# Mutating a minibinder against an HTH crp-type domain-containing protein

The target is an HTH crp-type domain-containing protein from Flammeovirga.

Target sequence: MKNNIEHFIQNSFPTLPADHPLKQEFLDVGELISIDEGEFLIDLNEEMTFVPIVTNGVLKVTREDDEGNELFLYYLEYGETCTISMMYQESAVRVTAEEKSLVYKVPLTKINDWMARFPEWRDFVMHAYKVRFDGLLRAIDELAFKKMDERLINYLQKVRDIKGTDLLHISHSEIALNLNTSREVISRLLKQLEKIGKVKLGRNKVELLA

Starting binder sequence: MSEREELKREIKEQLASLKDSAKDYPELSRLIDEIIEEIDRVESEKELHRVLMKAIDDIYEVFYRESQ

The predicted pose of the binder on its target:
């Protein structure tokens, strides 16, 4: 599947001529492999001699916590690479195929050589970092949002217990203030709770159900 | 401003946004502060690459551990 790699190179470095040393070396030094769903590309504590670049499919990157439980970190998709392997020499992560995938393996020594020689390669690597940071921000926002849902339910139940009634005379803005969040977040969460039958909403009123 | 210094600024801005979203995760917040300080001390592209590679995976690990 050499056409897959040529396509990847053209998409990644469209302004470089076909005979540019980066493109030539990229084609010459790497190995394209196919990995079936559930197979390991990299296991924990393996000596790292290559950096994988995903050209088709999806890989999953995980670690083990101190108790031996698997901890999910992130997915790798088209054009992405596992950045941790370049640092540690031995893998601190496990990389598995989430679906059948094509991976281009590039020798680690060439990766380091290219960082010194080619600004276009440095840009590619720095873009990979930006993608990872954007993914982190989205993941944290999602979990903070779910945690706020739990905080909202707990707060409403506390107010019910204090007031001694299931019908709470409180505005969305007052709830948001007490939970250190925006009115818009509270309004969205309350609508979700109403949709699943946990509350009934009225003007400046929230009635706890069930 | 050099390309390295512009990238440092952009990454620090993303880390600051991440810290703001992570207010309820004190261990993650401390890690982010340490990473920002380390980035500030970086004076070469090779060292920046090393710091960023480690930081990404460490942040993911700490976030998921602390959020469970």
């Amino acid at each position: 599947m050499k056409n897959n790699i040529e396509h990847f190179i053209q998409n990644s470095f469209p302004t470089l001529p076909a005979d540019h040393p980066l493109k030539q070396e990229f084609l010459d030094v790497g190995e394209l492999i196919s990995i079936d769903e559930g197979e390991f590309l990299i296991d924990l504590n393996e000596e790292m001699t290559f950096v994988p670049i995903v050209t088709n499919g999806v890989l999953k990157v995980t670690r083990e916590d101190d108790e031996g439980n698997e901890l999910f970190l992130y997915y790798l998709e088209y054009g992405e690479t596992c950045t941790i392997s370049m640092m540690y020499q031995e893998s601190a992560v496990r990389v598995t195929a989430e679906e059948k995938s094509l991976v281009y393996k590039v020798p680690l020594t060439k990766i380091n050589d290219w960082m010194a020689r080619f600004p276009e390669w440095r840009d590619f690597v720095m873009h990979a970092y930006k993608v990872r940071f954007d993914g982190l921000l989205r993941a944290i926002d999602e979990l903070a949002f779910k945690k706020m849902d739990e905080r909202l339910i707990n707060y409403l139940q506390k107010v019910r217990d204090i007031k001694g009634t299931d019908l709470l005379h409180i505005s969305h803005s007052e709830i948001a203030l007490n939970l250190n969040t925006s009115r818009e977040v509270i309004s969205r969460l309350l609508k979700q709770l109403e949709k699943i039958g946990k509350v009934k909403l009225g003007r400046n009123k929230v009635e706890l159900l069930a | 401003m050099s390309e390295r210094e512009e990238l440092k600024r952009e990454i620090k801005e993303q880390l600051a946004s991440l810290k703001d979203s992570a207010k309820d995760y004190p261990e993650l917040s401390r890690l982010i502060d340490e990473i920002i300080e380390e980035i500030d001390r970086v004076e070469s592209e090779k060292e920046l690459h090393r710091v960023l590679m480690k930081a990404i995976d460490d942040i993911y690990e700490v976030f998921y551990r602390e959020s469970q």

All structures and binding outcomes here are computed predictions, not measurements.

## 1. L15K and Y25V

The binder's L15 sits in helix 1 and Y25 in a loop. Neither has assignable contacts, because the starting design has no reliable pose. Relative to this first running best, predicted binding deteriorates with L15K and Y25V. The candidate also fails to dock convincingly, so no contact explains the drop.

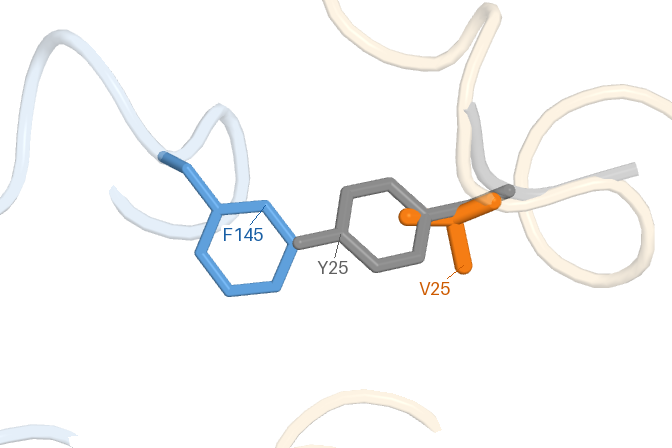
Y25V near target F145, with the old binder laid onto the new pose; close-ups show old side chains gray, new ones orange and target residues blue. In every panel, a dashed line is a polar contact in that particular model; some don't hold up in repeat predictions, and the text doesn't count them.

## 2. R50E, Y60F and Y64R

These binder positions lie in helix 3, still without known partners. The complex bearing all three mutations is predicted to be looser than with the running best. Its placement remains uncertain, leaving the cause open, and the starting design stays.

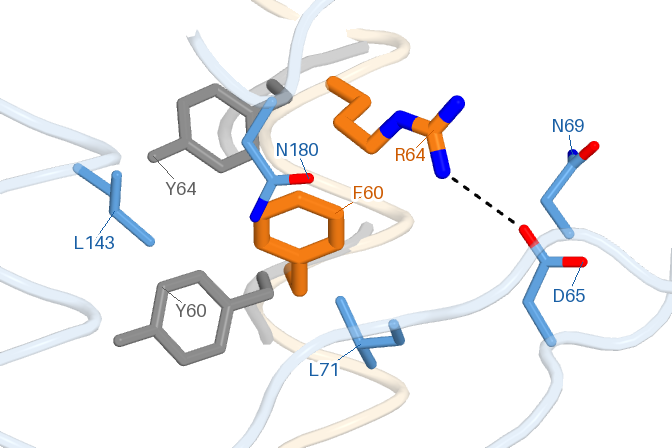
Y60F and Y64R near target D65, N69, L71 and L143, with the old binder laid onto the new pose.

## 3. S21A, M53G and D57L

The binder's S21 is in helix 1, and M53 and D57 are in helix 3, all without defined contacts. What this candidate does to predicted binding is improve it, and all three mutations carry forward.

A credible pose appears. A21 rests on target I140, L57 lies against target I84 and V93, and G53 just grazes target I84, M87, Y88 and Y129. Leucine plausibly suits that nonpolar patch better than aspartate, while glycine may let the helix approach closely. Their separate contributions are unknown.

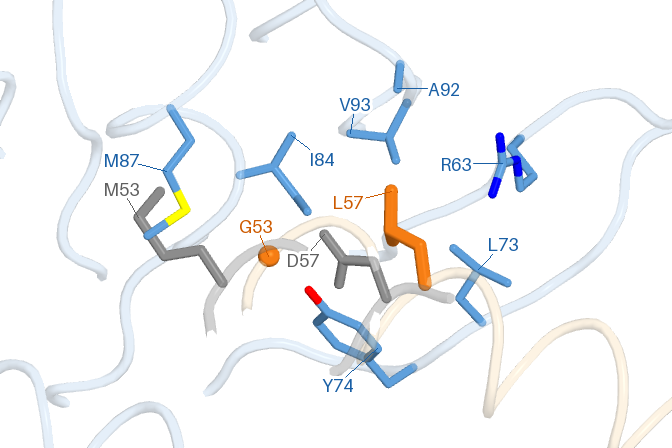
D57L and M53G with target R63, I84, M87 and V93.

## 4. S17I, K54F and I56D

The binder's S17 in helix 1 brushes target L137. In helix 3, K54 brushes target Y88, and I56 packs against target Y129, R132 and F133. Put simply, these mutations are predicted to make the binder stick less tightly.

The pose becomes unreliable again. Putting aspartate's charge beside aromatic rings is a likely cost, though the other two mutations may share the blame.

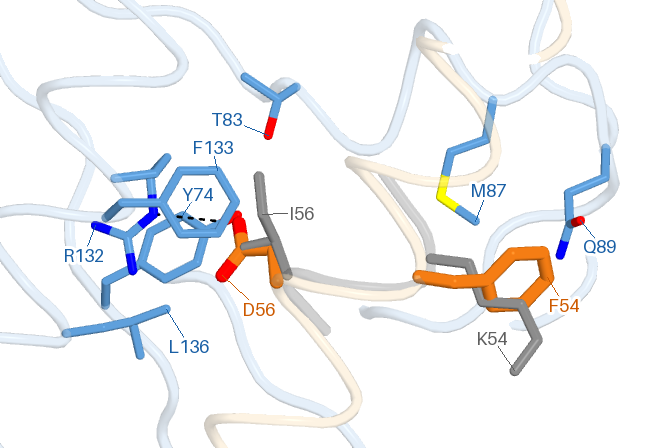
I56D and K54F with target Y74, M87, R132 and F133.

## 5. A21V

The binder's A21, in helix 1, rests on target I140. The predicted outcome of A21V is a loss of binding.

V21 meets target D141 instead. New contacts from binder E10 to target K130 and binder L52 to target F133 do not compensate. The branched side chain may be too bulky for alanine's seat, and a carboxylate is a poor partner for it. A21 stays.

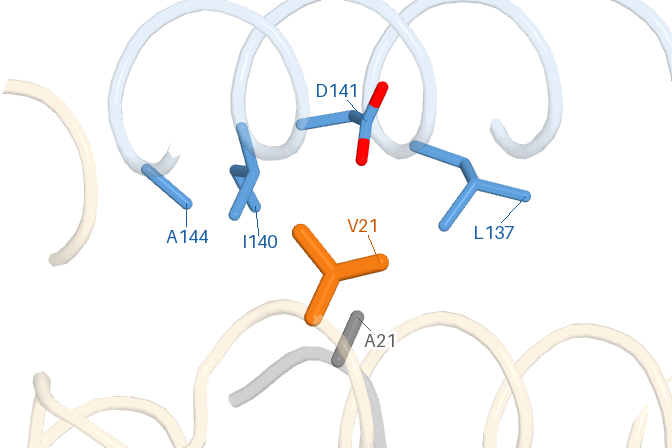
A21V with target L137, I140, D141 and A144.

## 6. A21V and A22M

In helix 1, the binder's A21 lies against target I140, which A22 only skims. If both mutations are introduced, the predicted verdict is severe impairment.

No dependable pose survives. Since A21V alone costs less, A22M appears to add damage in this background, perhaps by crowding the approach to target I140.

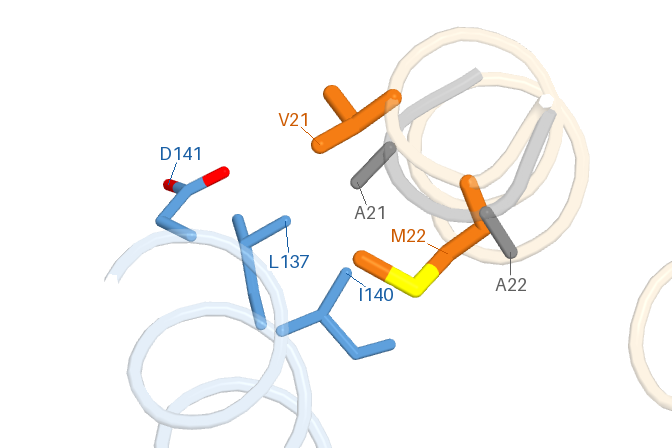
A21V and A22M near target L137, I140 and D141, with the variant laid onto the earlier design's pose.

## 7. I11F

The binder's I11, in helix 1, contacts target M126 and F133. With I11F, predicted binding improves greatly relative to the running best, and the mutation carries forward.

F11 keeps both partners and reaches target Y129 and K130. Binder Q14 now packs against target K130 and hydrogen-bonds to its backbone, while binder L28 meets target I140. The broad ring probably fills space along the target helix that isoleucine leaves open.

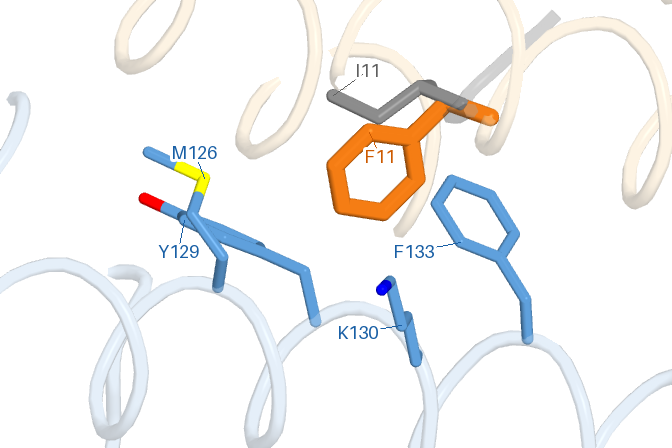
I11F with target M126, Y129, K130 and F133.

## 8. L15F

One turn along helix 1, the binder's L15 leans on target F133. The complex bearing L15F is predicted to be much looser than with the running best.

F15 still touches target F133, but binder Q14 loses its packing on target K130 and its hydrogen bonds to that residue's backbone and to target D134. Binder D24 gains a salt bridge to target R151, and binder Y25 a hydrogen bond to the backbone of target L143. The larger ring seems to shift the helix at Q14's expense, so L15 stays.

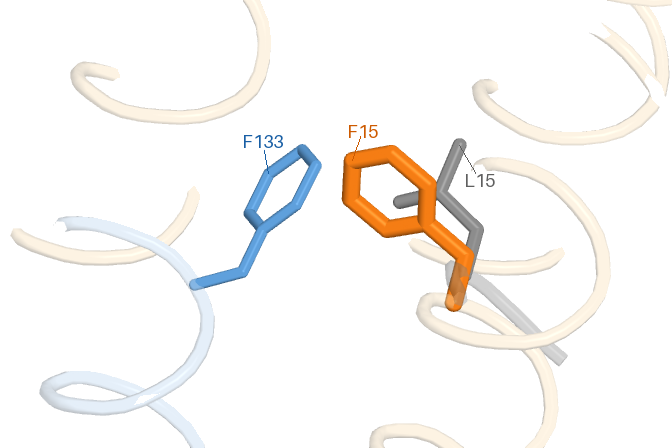
L15F beside target F133.

## 9. F11L

The binder's F11 spans target M126, Y129, K130 and F133. What F11L does to predicted binding is reduce it sharply.

L11 retains only target F133. Binder Q14 loses its hydrogen bond to the target K130 backbone, and binder L18 moves from target F133 to I140, which binder A21 leaves. With isoleucine and leucine both falling short, position 11 appears to need the ring's reach as well as hydrophobicity.

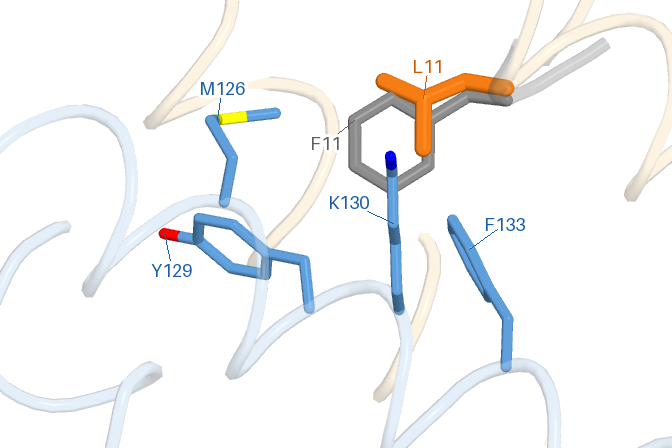
F11L with target M126, Y129, K130 and F133.

## 10. E45I

The binder's E45, early in helix 3, forms a salt bridge with target R122. Put simply, E45I is predicted to make the binder stick more tightly, and it joins the running best.

I45 packs against the same arginine. Binder L18 trades target F133 for I140, and binder E61 loses its salt bridge to target R63. Exposed ion pairs often contribute little, so covering the nonpolar stem of target R122 may be worth more than pairing with its charge.

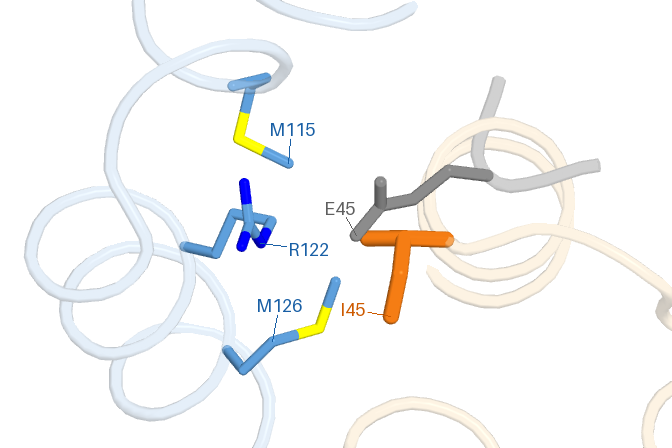
E45I with target M115, R122 and M126.

## 11. L52M

In helix 3, the binder's L52 sits against target Y129 and F133. The outcome of L52M is a predicted loss of binding.

M52 keeps both partners, and binder L18, K54 and L57 pick up packing. However, target K130 loses its salt bridge with binder E10 and its contact with binder F11. The longer, more flexible methionine may disturb the seating of helix 1. L52 stays.

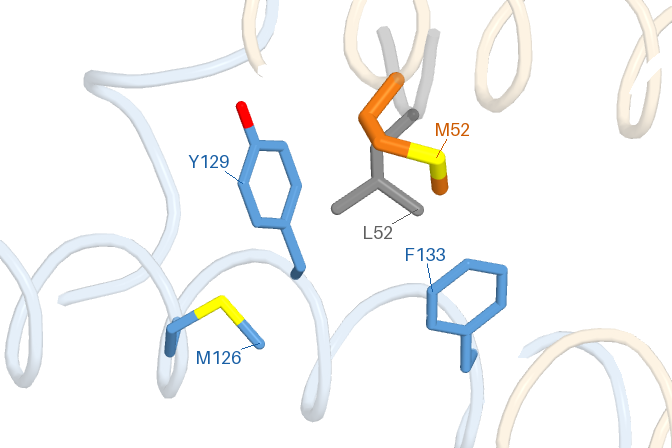
L52M with target M126, Y129 and F133.

## 12. H49L

The binder's H49, in helix 3, nestles among target M86, M87, M115 and Y129, hydrogen-bonding to Y129 through both side chain and backbone. If H49L is introduced, the computed verdict for binding is impairment.

L49 touches target M115, M126 and Y129 and keeps the backbone bond, but gives up the side-chain bond and target M86 and M87. Binder I45 also leaves target R122, although binder E61 regains its salt bridge. Histidine probably fits because it offers both a flat packing face and a polar edge.

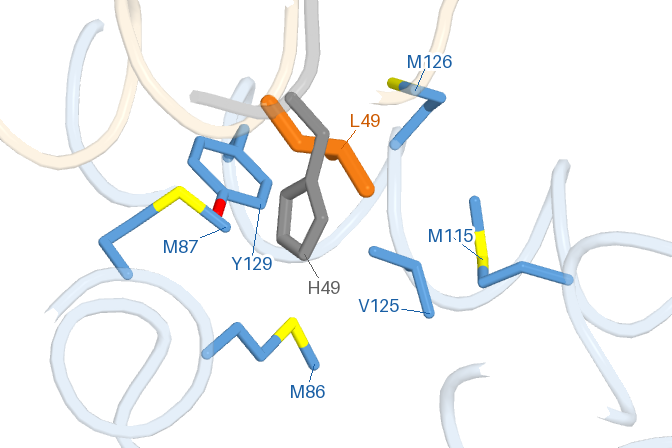
H49L with target M86, M87, M115, M126 and Y129.

## 13. L18I

The binder's L18, in helix 1, contacts target L136, L137 and I140. With L18I, predicted binding persists essentially unchanged, and the running best keeps leucine.

I18 holds on to target L137 and exchanges the other partners for target F133. This hydrophobic stretch seems able to accommodate either shape.

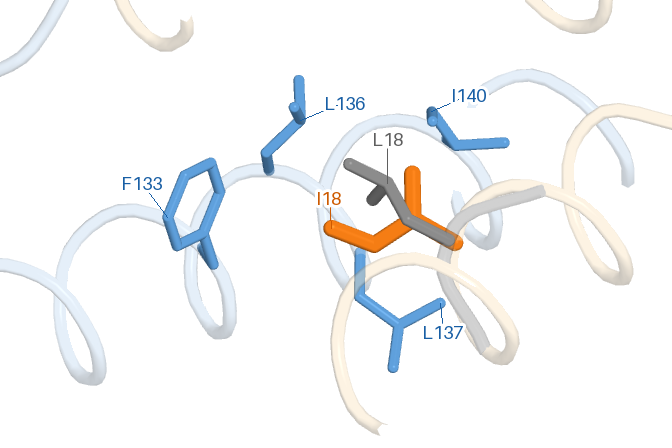
L18I with target F133, L136, L137 and I140.

## 14. R50K, L52E and L57S

Along binder helix 3, R50 touches target M87, L52 touches target Y129 and F133, and L57 touches target I84 and Y88. The complex bearing these mutations is predicted to be far looser than with the running best.

K50 keeps its partner, but E52 loses target F133. S57 abandons the nonpolar patch and hydrogen-bonds to target R63, which also gains a salt bridge from binder D58. Binder E10 and F11 lose their holds on target K130. The new polar contacts probably cannot repay the lost hydrophobic packing, though no mutation is isolated here.

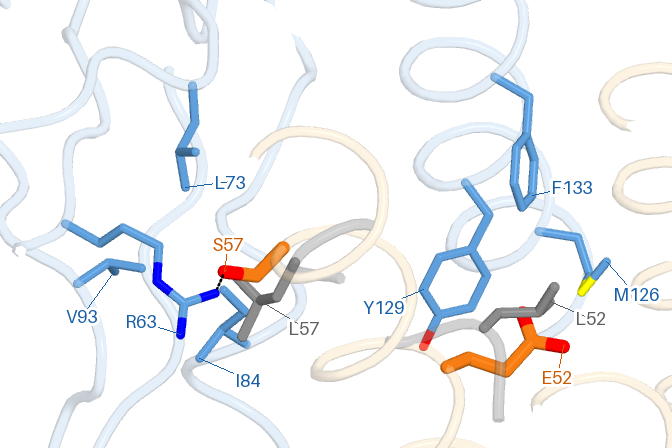
L57S and L52E with target R63, I84, V93, Y129 and F133.

## 15. I56V and Y64R

In helix 3, the binder's I56 packs against target Y129, R132 and F133, and Y64 against target L71. What this candidate does to predicted binding is improve it, so both mutations carry forward.

V56 keeps isoleucine's partners and adds target Y74. R64 lies along target strand residues L71, F72 and L73, hydrogen-bonding to the backbones of the latter two. Binder Y60 gains packing on target R132 and hydrogen bonds to the backbones of target R132 and L136, while binder L18 leaves target I140.

Valine may let the helix settle closer, and arginine suits exposed backbone carbonyls, but the credit cannot be divided. Y64R also appears in unsuccessful candidate 2, with different companions and no reliable pose.

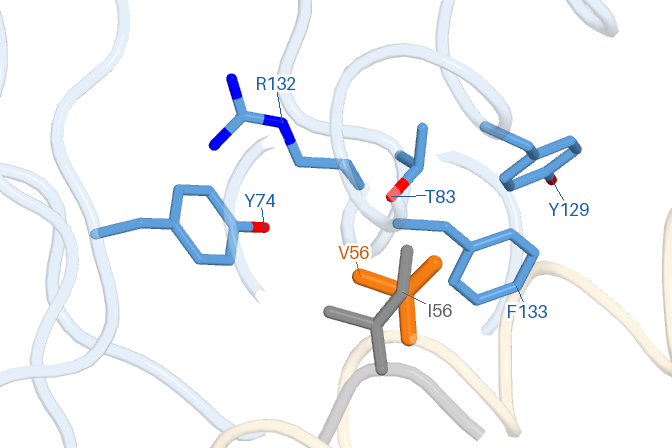
I56V with target Y74, T83, Y129, R132 and F133.

## 16. K46M and R65I

At opposite ends of helix 3, the binder's K46 has no consistent partner and R65 just grazes target L71. Put simply, these mutations are predicted to leave the binder sticking about as before, and neither is kept.

M46 reaches target M115 and I65 packs against target L71. These contacts may be too peripheral to matter.

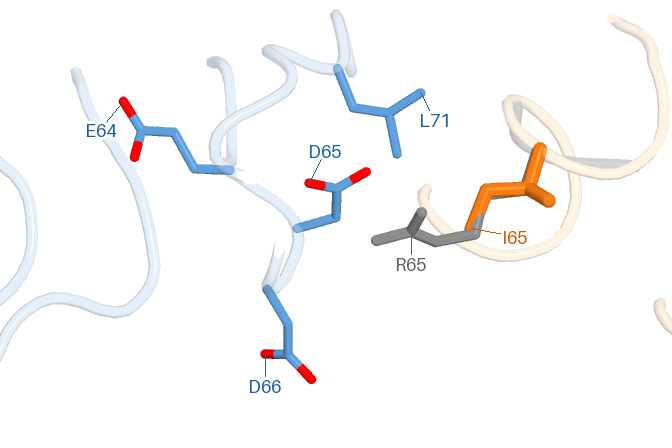
R65I with target E64, D65, D66 and L71.

## What the target wants from a binder

The best design is candidate 15, carrying I11F, S21A, E45I, M53G, I56V, D57L and Y64R. Its predicted binding is far better than the start's, and its modelled interface is confident.

Final binder sequence: MSEREELKREFKEQLASLKDAAKDYPELSRLIDEIIEEIDRVESIKELHRVLGKAVLDIYEVFRRESQ

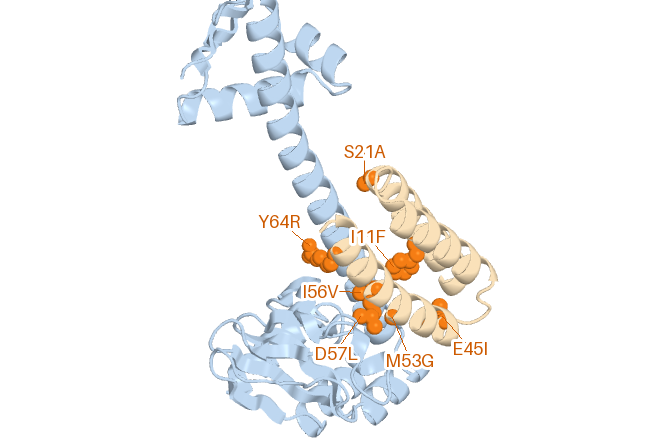
The final complex, with the target pale blue, the binder pale orange and side chains that differ from the start as orange spheres.

The predictions favor hydrophobic coverage of the target helix running from M126 to L143, especially around Y129 and F133. Binder helix 1 does best with phenylalanine at 11, leucine at 15, leucine or isoleucine at 18, and alanine at 21 and 22. Binder E10 and Q14 add polar links to target K130 and D134.

In binder helix 3, the models favor isoleucine at 45 against target R122, histidine at 49 to hydrogen-bond with target Y129, and leucine at 52. G53, V56 and L57 are supported as parts of combinations, as is R64 along the target strand. Binder I59, Y60 and F63 cover target L136 and its neighbors, though their individual importance is untested.

The predictions disfavor extra bulk at binder positions 15, 21 and 22, a smaller aliphatic residue at 11, methionine at 52 and leucine at 49. Combinations that put charged or polar side chains at 52, 56 or 57 also fare poorly. Added contacts offer little predicted benefit when they sit at the rim or come at the cost of the binder's grip on target K130.